# Fitting a nanobody to ribosomal protein uS15

An arginine in the C-terminal tail of uS15, a small ribosomal subunit protein from Alphaproteobacteria, offers a binder both a positive charge and a stretch of backbone. Beside it lie helices rich in basic and hydrophobic residues.

Target: MSVTKERKSELIKEYKTTEQDNGGSAASQVAVLTERIRNLTEHMKNNHKDLHSRRGLTQMVNRRKKLLAYIKKNSVSEYEELIKKLGLRK

Starting nanobody: QVKLEESGGGSVQAGGSLRLSCAASGHTFSIYSMGWFRQVPGKEREGVARIGLPLEEIWYADSVRDRFTISQDNAKNTVYLQMNSLKLEDTAIYYCTLWDILSVEPDGEPLVWGQGTQVTVSS

Co-folded model of the target and the binder:
């Protein structure tokens, strides 16, 4: 499941780390990935045999994991604020 | 609501083996991960093993690595914990656990807990 252009822009604005961040920061990418992951998970609740969606979900989850590890290594406080704001759990 | 039913606990001599099973109802394996925590008497619950999405990978606590094997049967929504080379310190209540897509750490707080099954290792 995709995220609309308008929704992606809203997430980039909300989670950007500098005014020059157009969606490239780790936090912005985690926010967009989390929305995509939620949307795909809702799709898969009724389509659990869809192997393409399952592979896509796995790839997005692994990318988010790597980005979160990078954020946590650089700033534990930023990591904790981000996961709280996104509704993620430790 | 997802419910977890454990089985396979019991008593065994040190060096022996046991296999725990846990069946999940209510949701498919493809959007959850499952695993095991244990509680040694007088201690806090600790993570043992985890398998599945969203994290994809298998994780083991260091204390059980190479002795325990977690596996899953997606067709039956069931995970197994094969416990080999059991030691006295493995004596604990073992809980089947489940995490959803919002959990970001492999040994983090589970969303759902089973009732627990006793494993007793004797000399």
């Amino acid at each position: 499941m995709s995220v609309t252009k308008e929704r992606k822009s809203e997430l980039i604005k909300e989670y950007k780390t500098t005014e020059q961040d157009n969606g490239g920061s780790a936090a912005s990418q985690v926010a967009v990935l989390t929305e995509r992951i939620r949307n795909l998970t809702e799709h898969m609740k009724n389509n659990h045999k869809d192997l393409h969606s399952r592979r896509g979900l796995t790839q997005m989850v692994n990318r988010r994991k790597k980005l979160l590890a990078y954020i946590k290594k650089n700033s534990v406080s930023e990591y904790e604020e981000l996961i709280k704001k996104l509704g993620l759990r430790k | 609501q997802v419910k977890l039913e454990e089985s396979g606990g019991g008593s065994v001599q040190a060096g022996g083996s046991l296999r725990l099973s846990c069946a999940a109802s209510g949701h498919t394996f493809s959007i959850y991960s499952m695993g095991w925590f244990r509680q040694v008497p007088g201690k806090e619950r600790e993570g043992v093993a985890r398998i599945g999405l969203p994290l994809e990978e298998i994780w083991y606590a260091d204390s059980v690595r190479d002795r325990f094997t977690i596996s899953q049967d997606n067709a039956k929504n069931t995970v197994y914990l094969q416990m080999n080379s059991l030691k006295l310190e493995d004596t604990a209540i073992y809980y089947c656990t489940l995490w959803d897509i919002l959990s970001v750490e492999p040994d983090g707080e589970p969303l759902v807990w089973g009732q627990g099954t006793q494993v007793t290792v004797s000399s």

Numbering is sequential along each chain and follows no antibody scheme. Every structure and effect here is computed, not measured. Each step alters the template, meaning the best design so far.

The starting binder reaches the target's tail (L88, R89, K90) through CDR3, while CDR1 and CDR2 mainly meet the helices.

## Step 1: D100R

Problem: Briefly, what does D100R do to predicted binding?

Solution: It impairs it severely. In CDR3, D100 forms a salt bridge with the target's R89, and with arginine there the binder cannot be placed reliably. Like charges probably repel where opposite ones attracted.

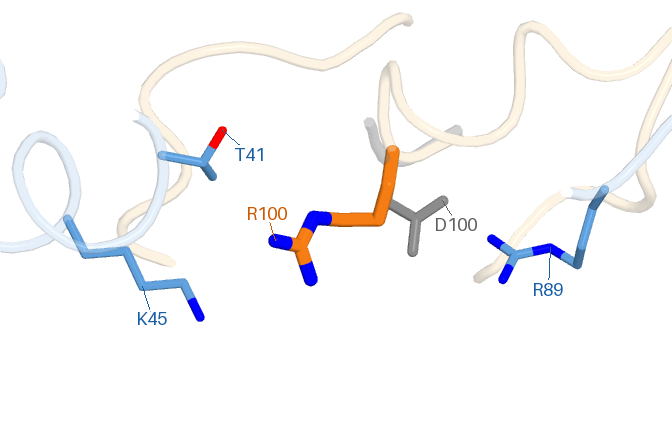
D100R on the template's pose near target T41, K45 and R89, with the old side chain gray, the new one orange and target residues blue. Dashes in these pictures mark polar contacts in a single prediction; a bond that most other predictions lack is treated as absent in the text.

## Step 2: G108P/L111F

Problem: How does predicted affinity change with G108P/L111F?

Solution: It falls. These CDR3 residues only graze the target, G108 at K90 and L111 at R89. F111 still grazes R89, but P108 holds no lasting contact, and the binder shifts, losing the salt bridge between its E57 and target K65. Either substitution could be responsible.

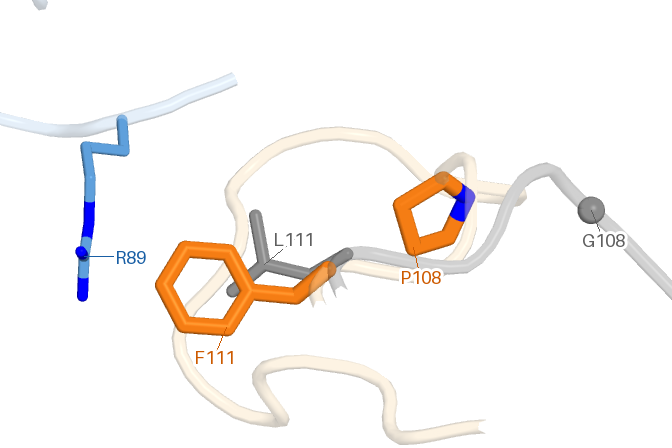
G108P/L111F near target R89, with the old binder overlaid on the new pose.

## Step 3: G108E

Problem: What does G108E do to modelled binding?

Solution: It impairs it greatly. An acid near the target's K90 looks attractive, yet no dependable pose emerges. Glycine's faint contact does not explain this; the loop may need its backbone freedom.

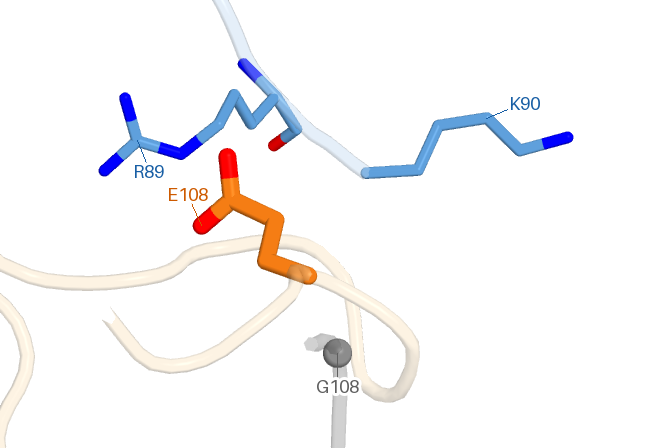
G108E on the template's pose near target R89 and K90.

## Step 4: V104Y

Problem: Does V104Y reduce predicted affinity?

Solution: Yes, it seems to drop sharply. V104 in CDR3 nestles against the target's L68 and L88, its backbone hydrogen-bonded to that of R89. Tyrosine leaves the pose uncertain, probably because its ring is too large for this hydrophobic niche.

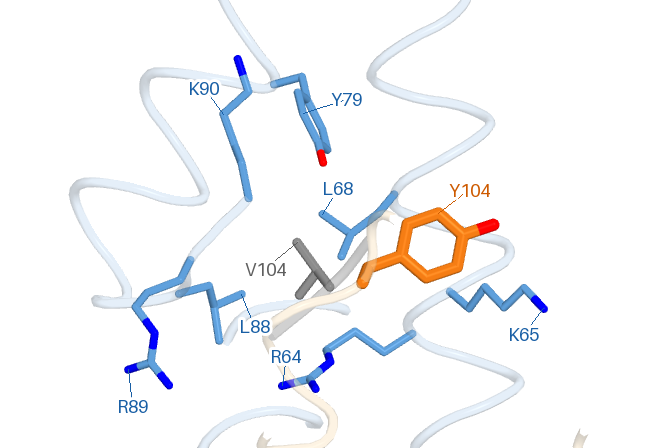
V104Y on the template's pose near target L68, Y79, L88 and R89.

## Step 5: L102P

Problem: Is it true that L102P would leave predicted binding unaffected?

Solution: No, it would drop steeply. L102 in CDR3 rests against target R38 and L88 and pairs its backbone with that of R89. The variant has no reliable pose. Proline lacks an amide hydrogen and restricts the backbone, which may prevent that pairing.

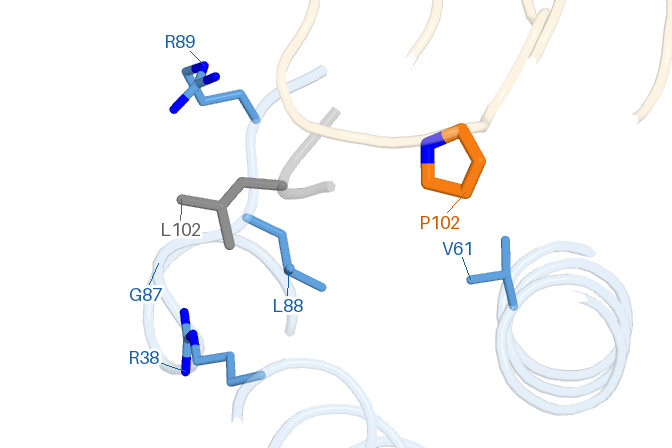
L102P on the template's pose near target R38, L88 and R89.

## Step 6: E105S/E109D

Problem: Is E105S/E109D predicted to bind better or worse than the template?

Solution: Much worse. In CDR3, E105 forms a salt bridge with target K72, hydrogen-bonds to Y79 and leans on K90, while E109 pairs backbones with K90. The variant cannot be positioned with confidence. Serine's short reach and missing charge are plausible causes, but E109D may contribute.

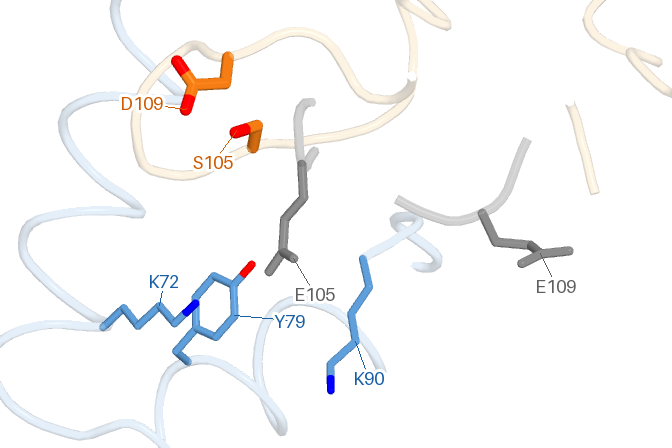
E105S/E109D near target K72, Y79 and K90.

## Step 7: I101P

Problem: In brief, how does I101P affect predicted binding?

Solution: It improves it. I101 in CDR3 touches target I37, L57 and V61. Proline exchanges these for T41 and keeps the backbone hydrogen bond to R64, while the binder's I31 moves from target T41 to L57. The contacts show no obvious gain, so the ring may help by stiffening the loop in a suitable shape. This variant becomes the template.

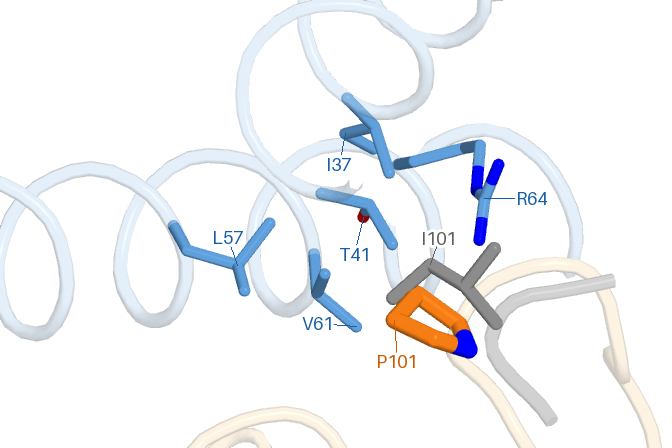
I101P near target I37, T41, L57, V61 and R64.

## Step 8: E56Q/L102D

Problem: What change in predicted affinity follows E56Q/L102D?

Solution: It rises. Position 56 in CDR2 has no persistent target contact before or after. D102 turns leucine's simple contact with target R38 into a salt bridge, keeping the L88 contact and the backbone bond to R89. The binder's I31 also takes target T41 back from P101. The charge pair is the likelier cause, though this step alone cannot separate the substitutions. Both enter the template.

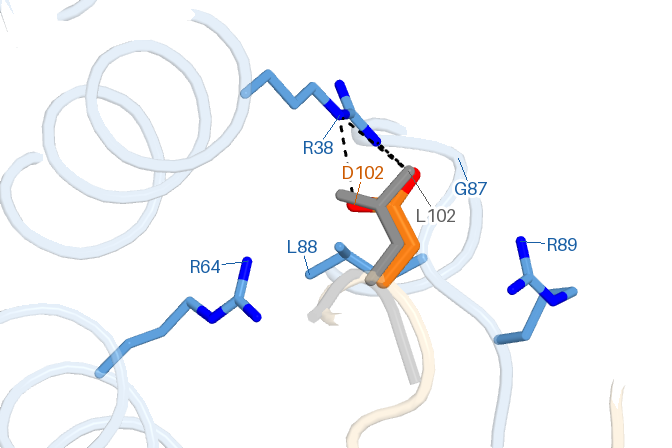
L102D near target R38, R64, L88 and R89.

## Step 9: D102N

Problem: What effect does D102N have on modelled binding?

Solution: It impairs it. Asparagine keeps the L88 and R89 contacts with the target but offers R38 only a hydrogen bond, and a new one from binder S103 to R89 does not compensate. Since the side chains are similar in size, the charge appears to matter.

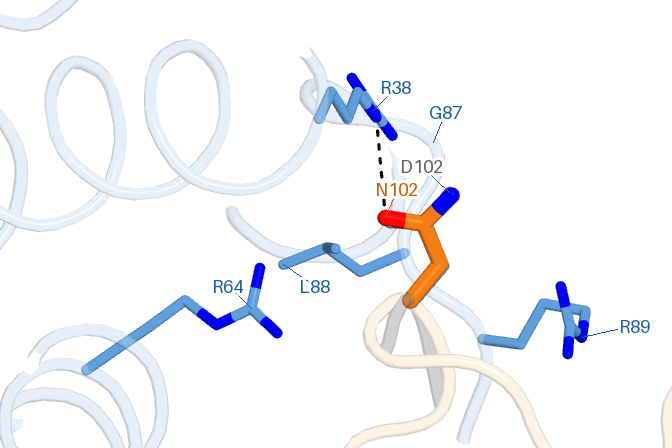
D102N near target R38, L88 and R89.

## Step 10: L53E

Problem: Does L53E lower predicted affinity?

Solution: No, it seems steady. L53 in CDR2 skims target L57 and T58, and glutamate skims R54 and T58 without forming a salt bridge. The binder's P54 and L55 rearrange along the helix, suggesting an adaptable edge. The template keeps leucine.

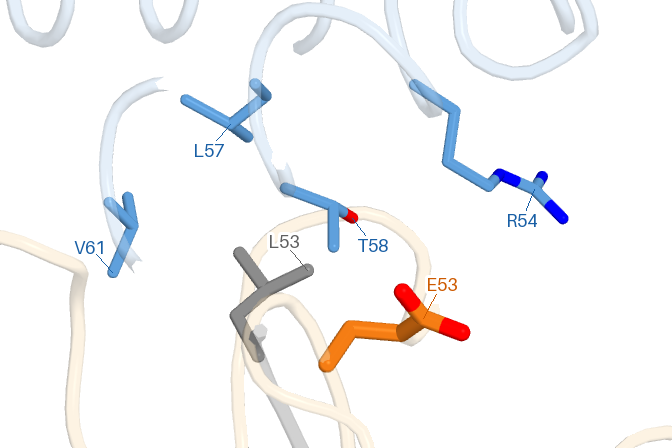
L53E near target R54, L57, T58 and V61.

## Step 11: D102Y/L111M

Problem: Would D102Y/L111M leave predicted binding unaffected?

Solution: No, it would fall a long way. Tyrosine lies against target R38 and L88 and keeps the backbone bond, but the salt bridge is gone. M111 gives up leucine's faint touch on target R89. The lost charge probably accounts for part of the drop.

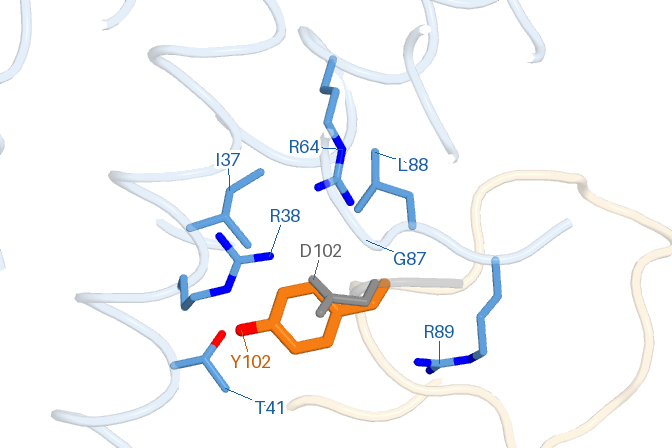
D102Y near target R38, T41, L88 and R89.

## Step 12: D102N/G108P

Problem: Does D102N/G108P leave modelled binding better or worse than the template's?

Solution: Far worse, with no trustworthy pose. D102N alone gives up the salt bridge to target R38 at a smaller cost, so replacing the flexible glycine near target K90 seems to add to the damage.

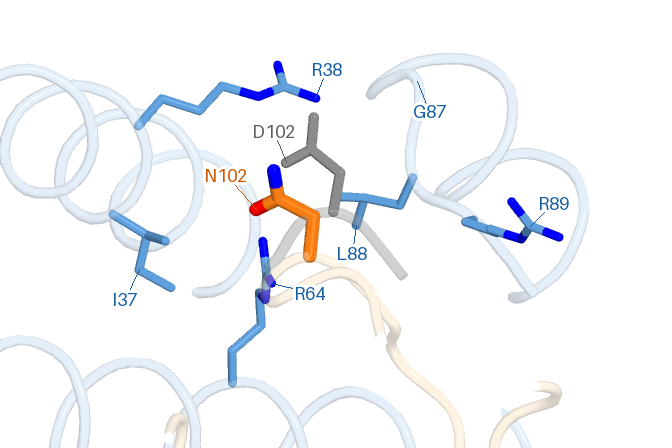
D102N near target R38, R64, L88 and R89.

## Step 13: P54R/E105T

Problem: In short, what does P54R/E105T do to predicted binding?

Solution: It impairs it badly. In the template, CDR2's P54 rests on target T58, and E105 engages K72, Y79 and K90. The variant sits in a different pose, where neither new residue holds a contact. Both substitutions make the binder more positive against a basic surface, and either may be at fault.

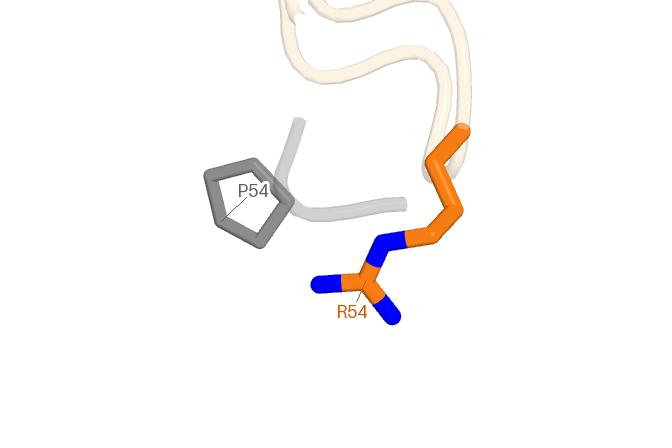
P54R with the old binder overlaid on the new pose, and no target residue near enough to draw.

## Step 14: L53Y/D100E

Problem: How does predicted affinity respond to L53Y/D100E?

Solution: It falls sharply. Y53 now lies against target R54, and E100 keeps the salt bridge to R89, while the binder's I31 loses target T41. The contacts do not explain so large a drop. Glutamate's extra length or tyrosine's bulk may strain the fit.

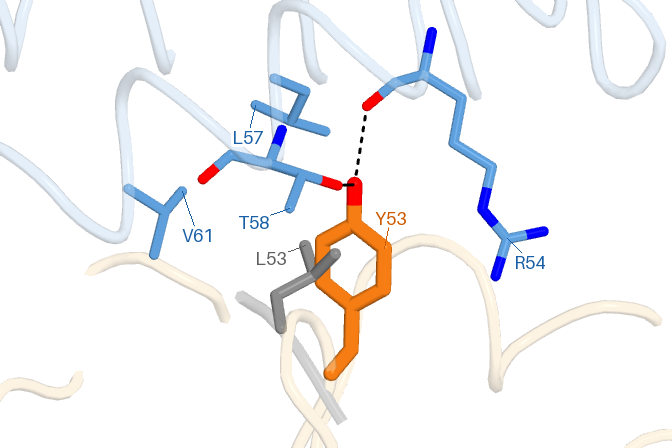
L53Y near target R54, L57, T58 and V61.

## Step 15: S103L

Problem: What does S103L do to computed binding?

Solution: It impairs it. S103 in CDR3 only brushes target R89, whereas leucine presses against R89 and K90. However, binder E109 loses its backbone bond to K90, and binder P54 and L55 leave target T58. The added bulk seems to displace more useful contacts.

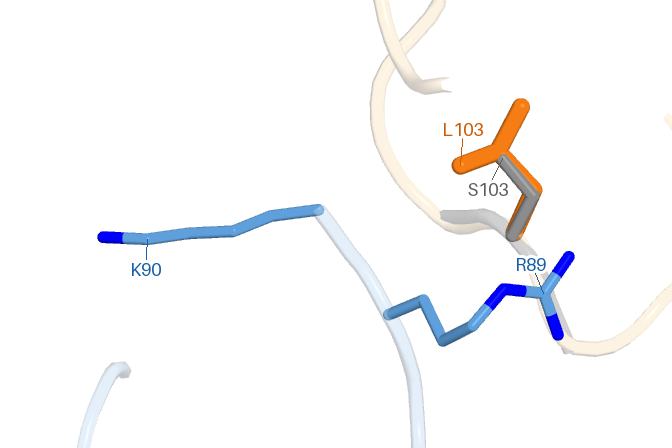
S103L near target R89 and K90.

## Step 16: E105Q

Problem: Does E105Q reduce predicted affinity?

Solution: Yes, it seems to decrease. Glutamine keeps the hydrogen bond to target Y79 and the contact with K90 but loses the K72 salt bridge. Binder P54 and L55 also leave target T58. With shape nearly unchanged, the result points to the charge.

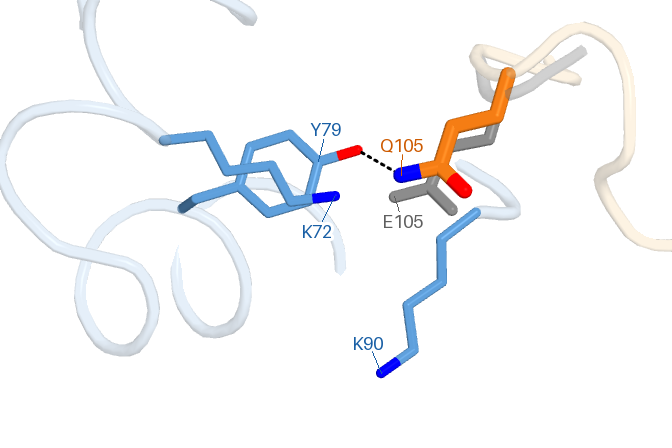
E105Q near target K72, Y79 and K90.

## Step 17: D102S/S103E

Problem: Is it true that D102S/S103E would leave modelled binding unchanged?

Solution: No, it would drop greatly, and the pose becomes uncertain. Moving the acid one position along removes the partner of target R38 and puts a larger side chain beside R89. Both changes may hurt.

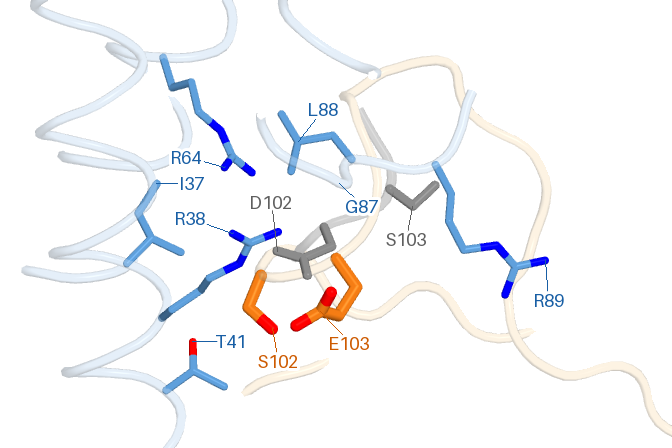
D102S/S103E near target R38, L88 and R89.

## Step 18: D102W/E109W

Problem: Is D102W/E109W expected to bind better or worse than the template?

Solution: Far worse. W102 spreads across target R38, T41 and L88 without a salt bridge, and W109 loses the backbone bond to K90. The binder's I31 comes away from target T41 and K45. The large rings apparently cannot replace the polar bonds, though their separate effects are unknown.

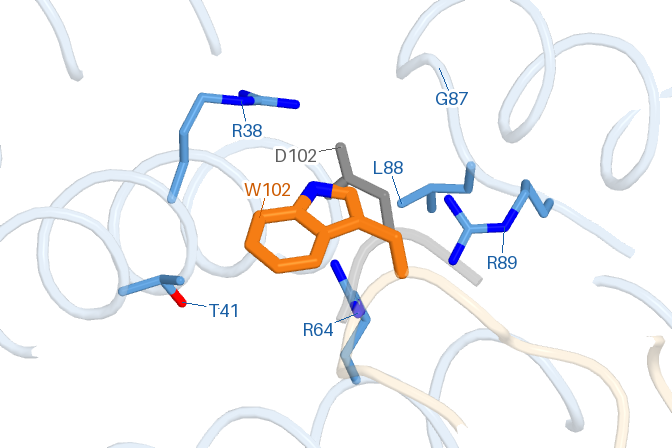
D102W near target R38, T41, L88 and R89.

## Step 19: D102L

Problem: Briefly, how does D102L affect predicted binding?

Solution: It impairs it. Leucine touches target R38 and L88 and keeps the backbone bond to R89, but the salt bridge disappears, as do binder I31's contacts with target T41 and K45. Because Q56 remains, this reversal isolates aspartate as a contributor to the gain in step 8.

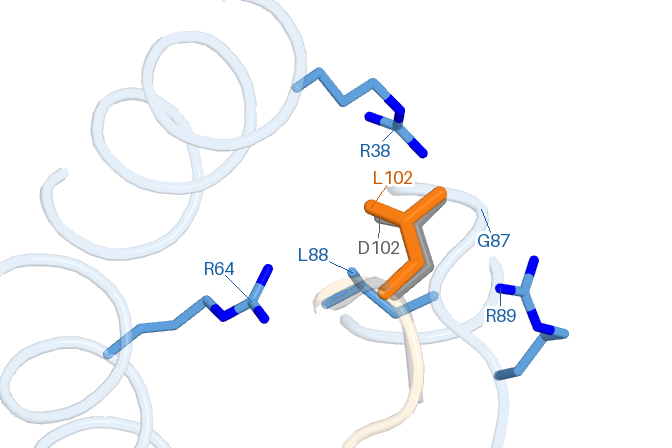
D102L near target R38, L88 and R89.

## The resulting design

The best design carries E56Q/I101P/L102D. It is predicted to bind far better than the starting nanobody, with moderate confidence in the modelled interface.

Final nanobody: QVKLEESGGGSVQAGGSLRLSCAASGHTFSIYSMGWFRQVPGKEREGVARIGLPLQEIWYADSVRDRFTISQDNAKNTVYLQMNSLKLEDTAIYYCTLWDPDSVEPDGEPLVWGQGTQVTVSS

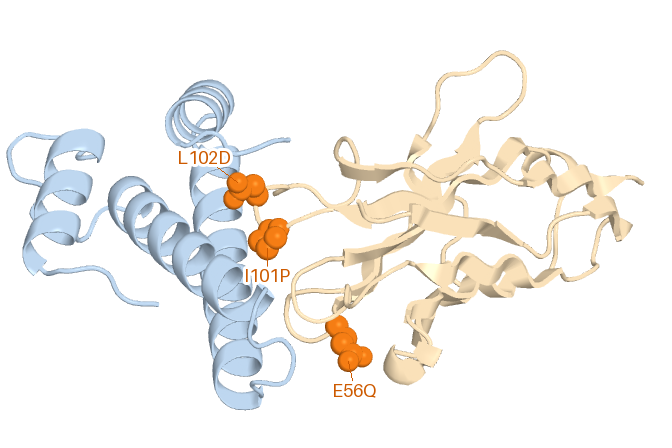
The final complex, with the target pale blue, the binder pale orange and the side chains that differ from the start as orange spheres.

## What this target wants

The predictions favor a CDR3 that pairs with the backbone of the target's tail, through binder positions 102 and 104 to R89 and position 109 to K90. They also favor acids placed to meet particular basic residues: D100 for target R89, D102 for R38 and E105 for K72. At 102 and 105, even the matching neutral amide does worse.

Between these acids, the favored side chains are compact: proline at 101, serine at 103 and valine at 104, against target L68 and L88. Glycine is preferred at 108. Outside CDR3, the model has binder I31 against target T41, M44, K45 and L57, and binder E57 paired with K65, though neither is varied here.

The predictions argue against a positive charge at 100, proline at 102 and bulk at 103 or 104. Extra acid without a partner brings no predicted benefit, being neutral at 53 and very costly at 108.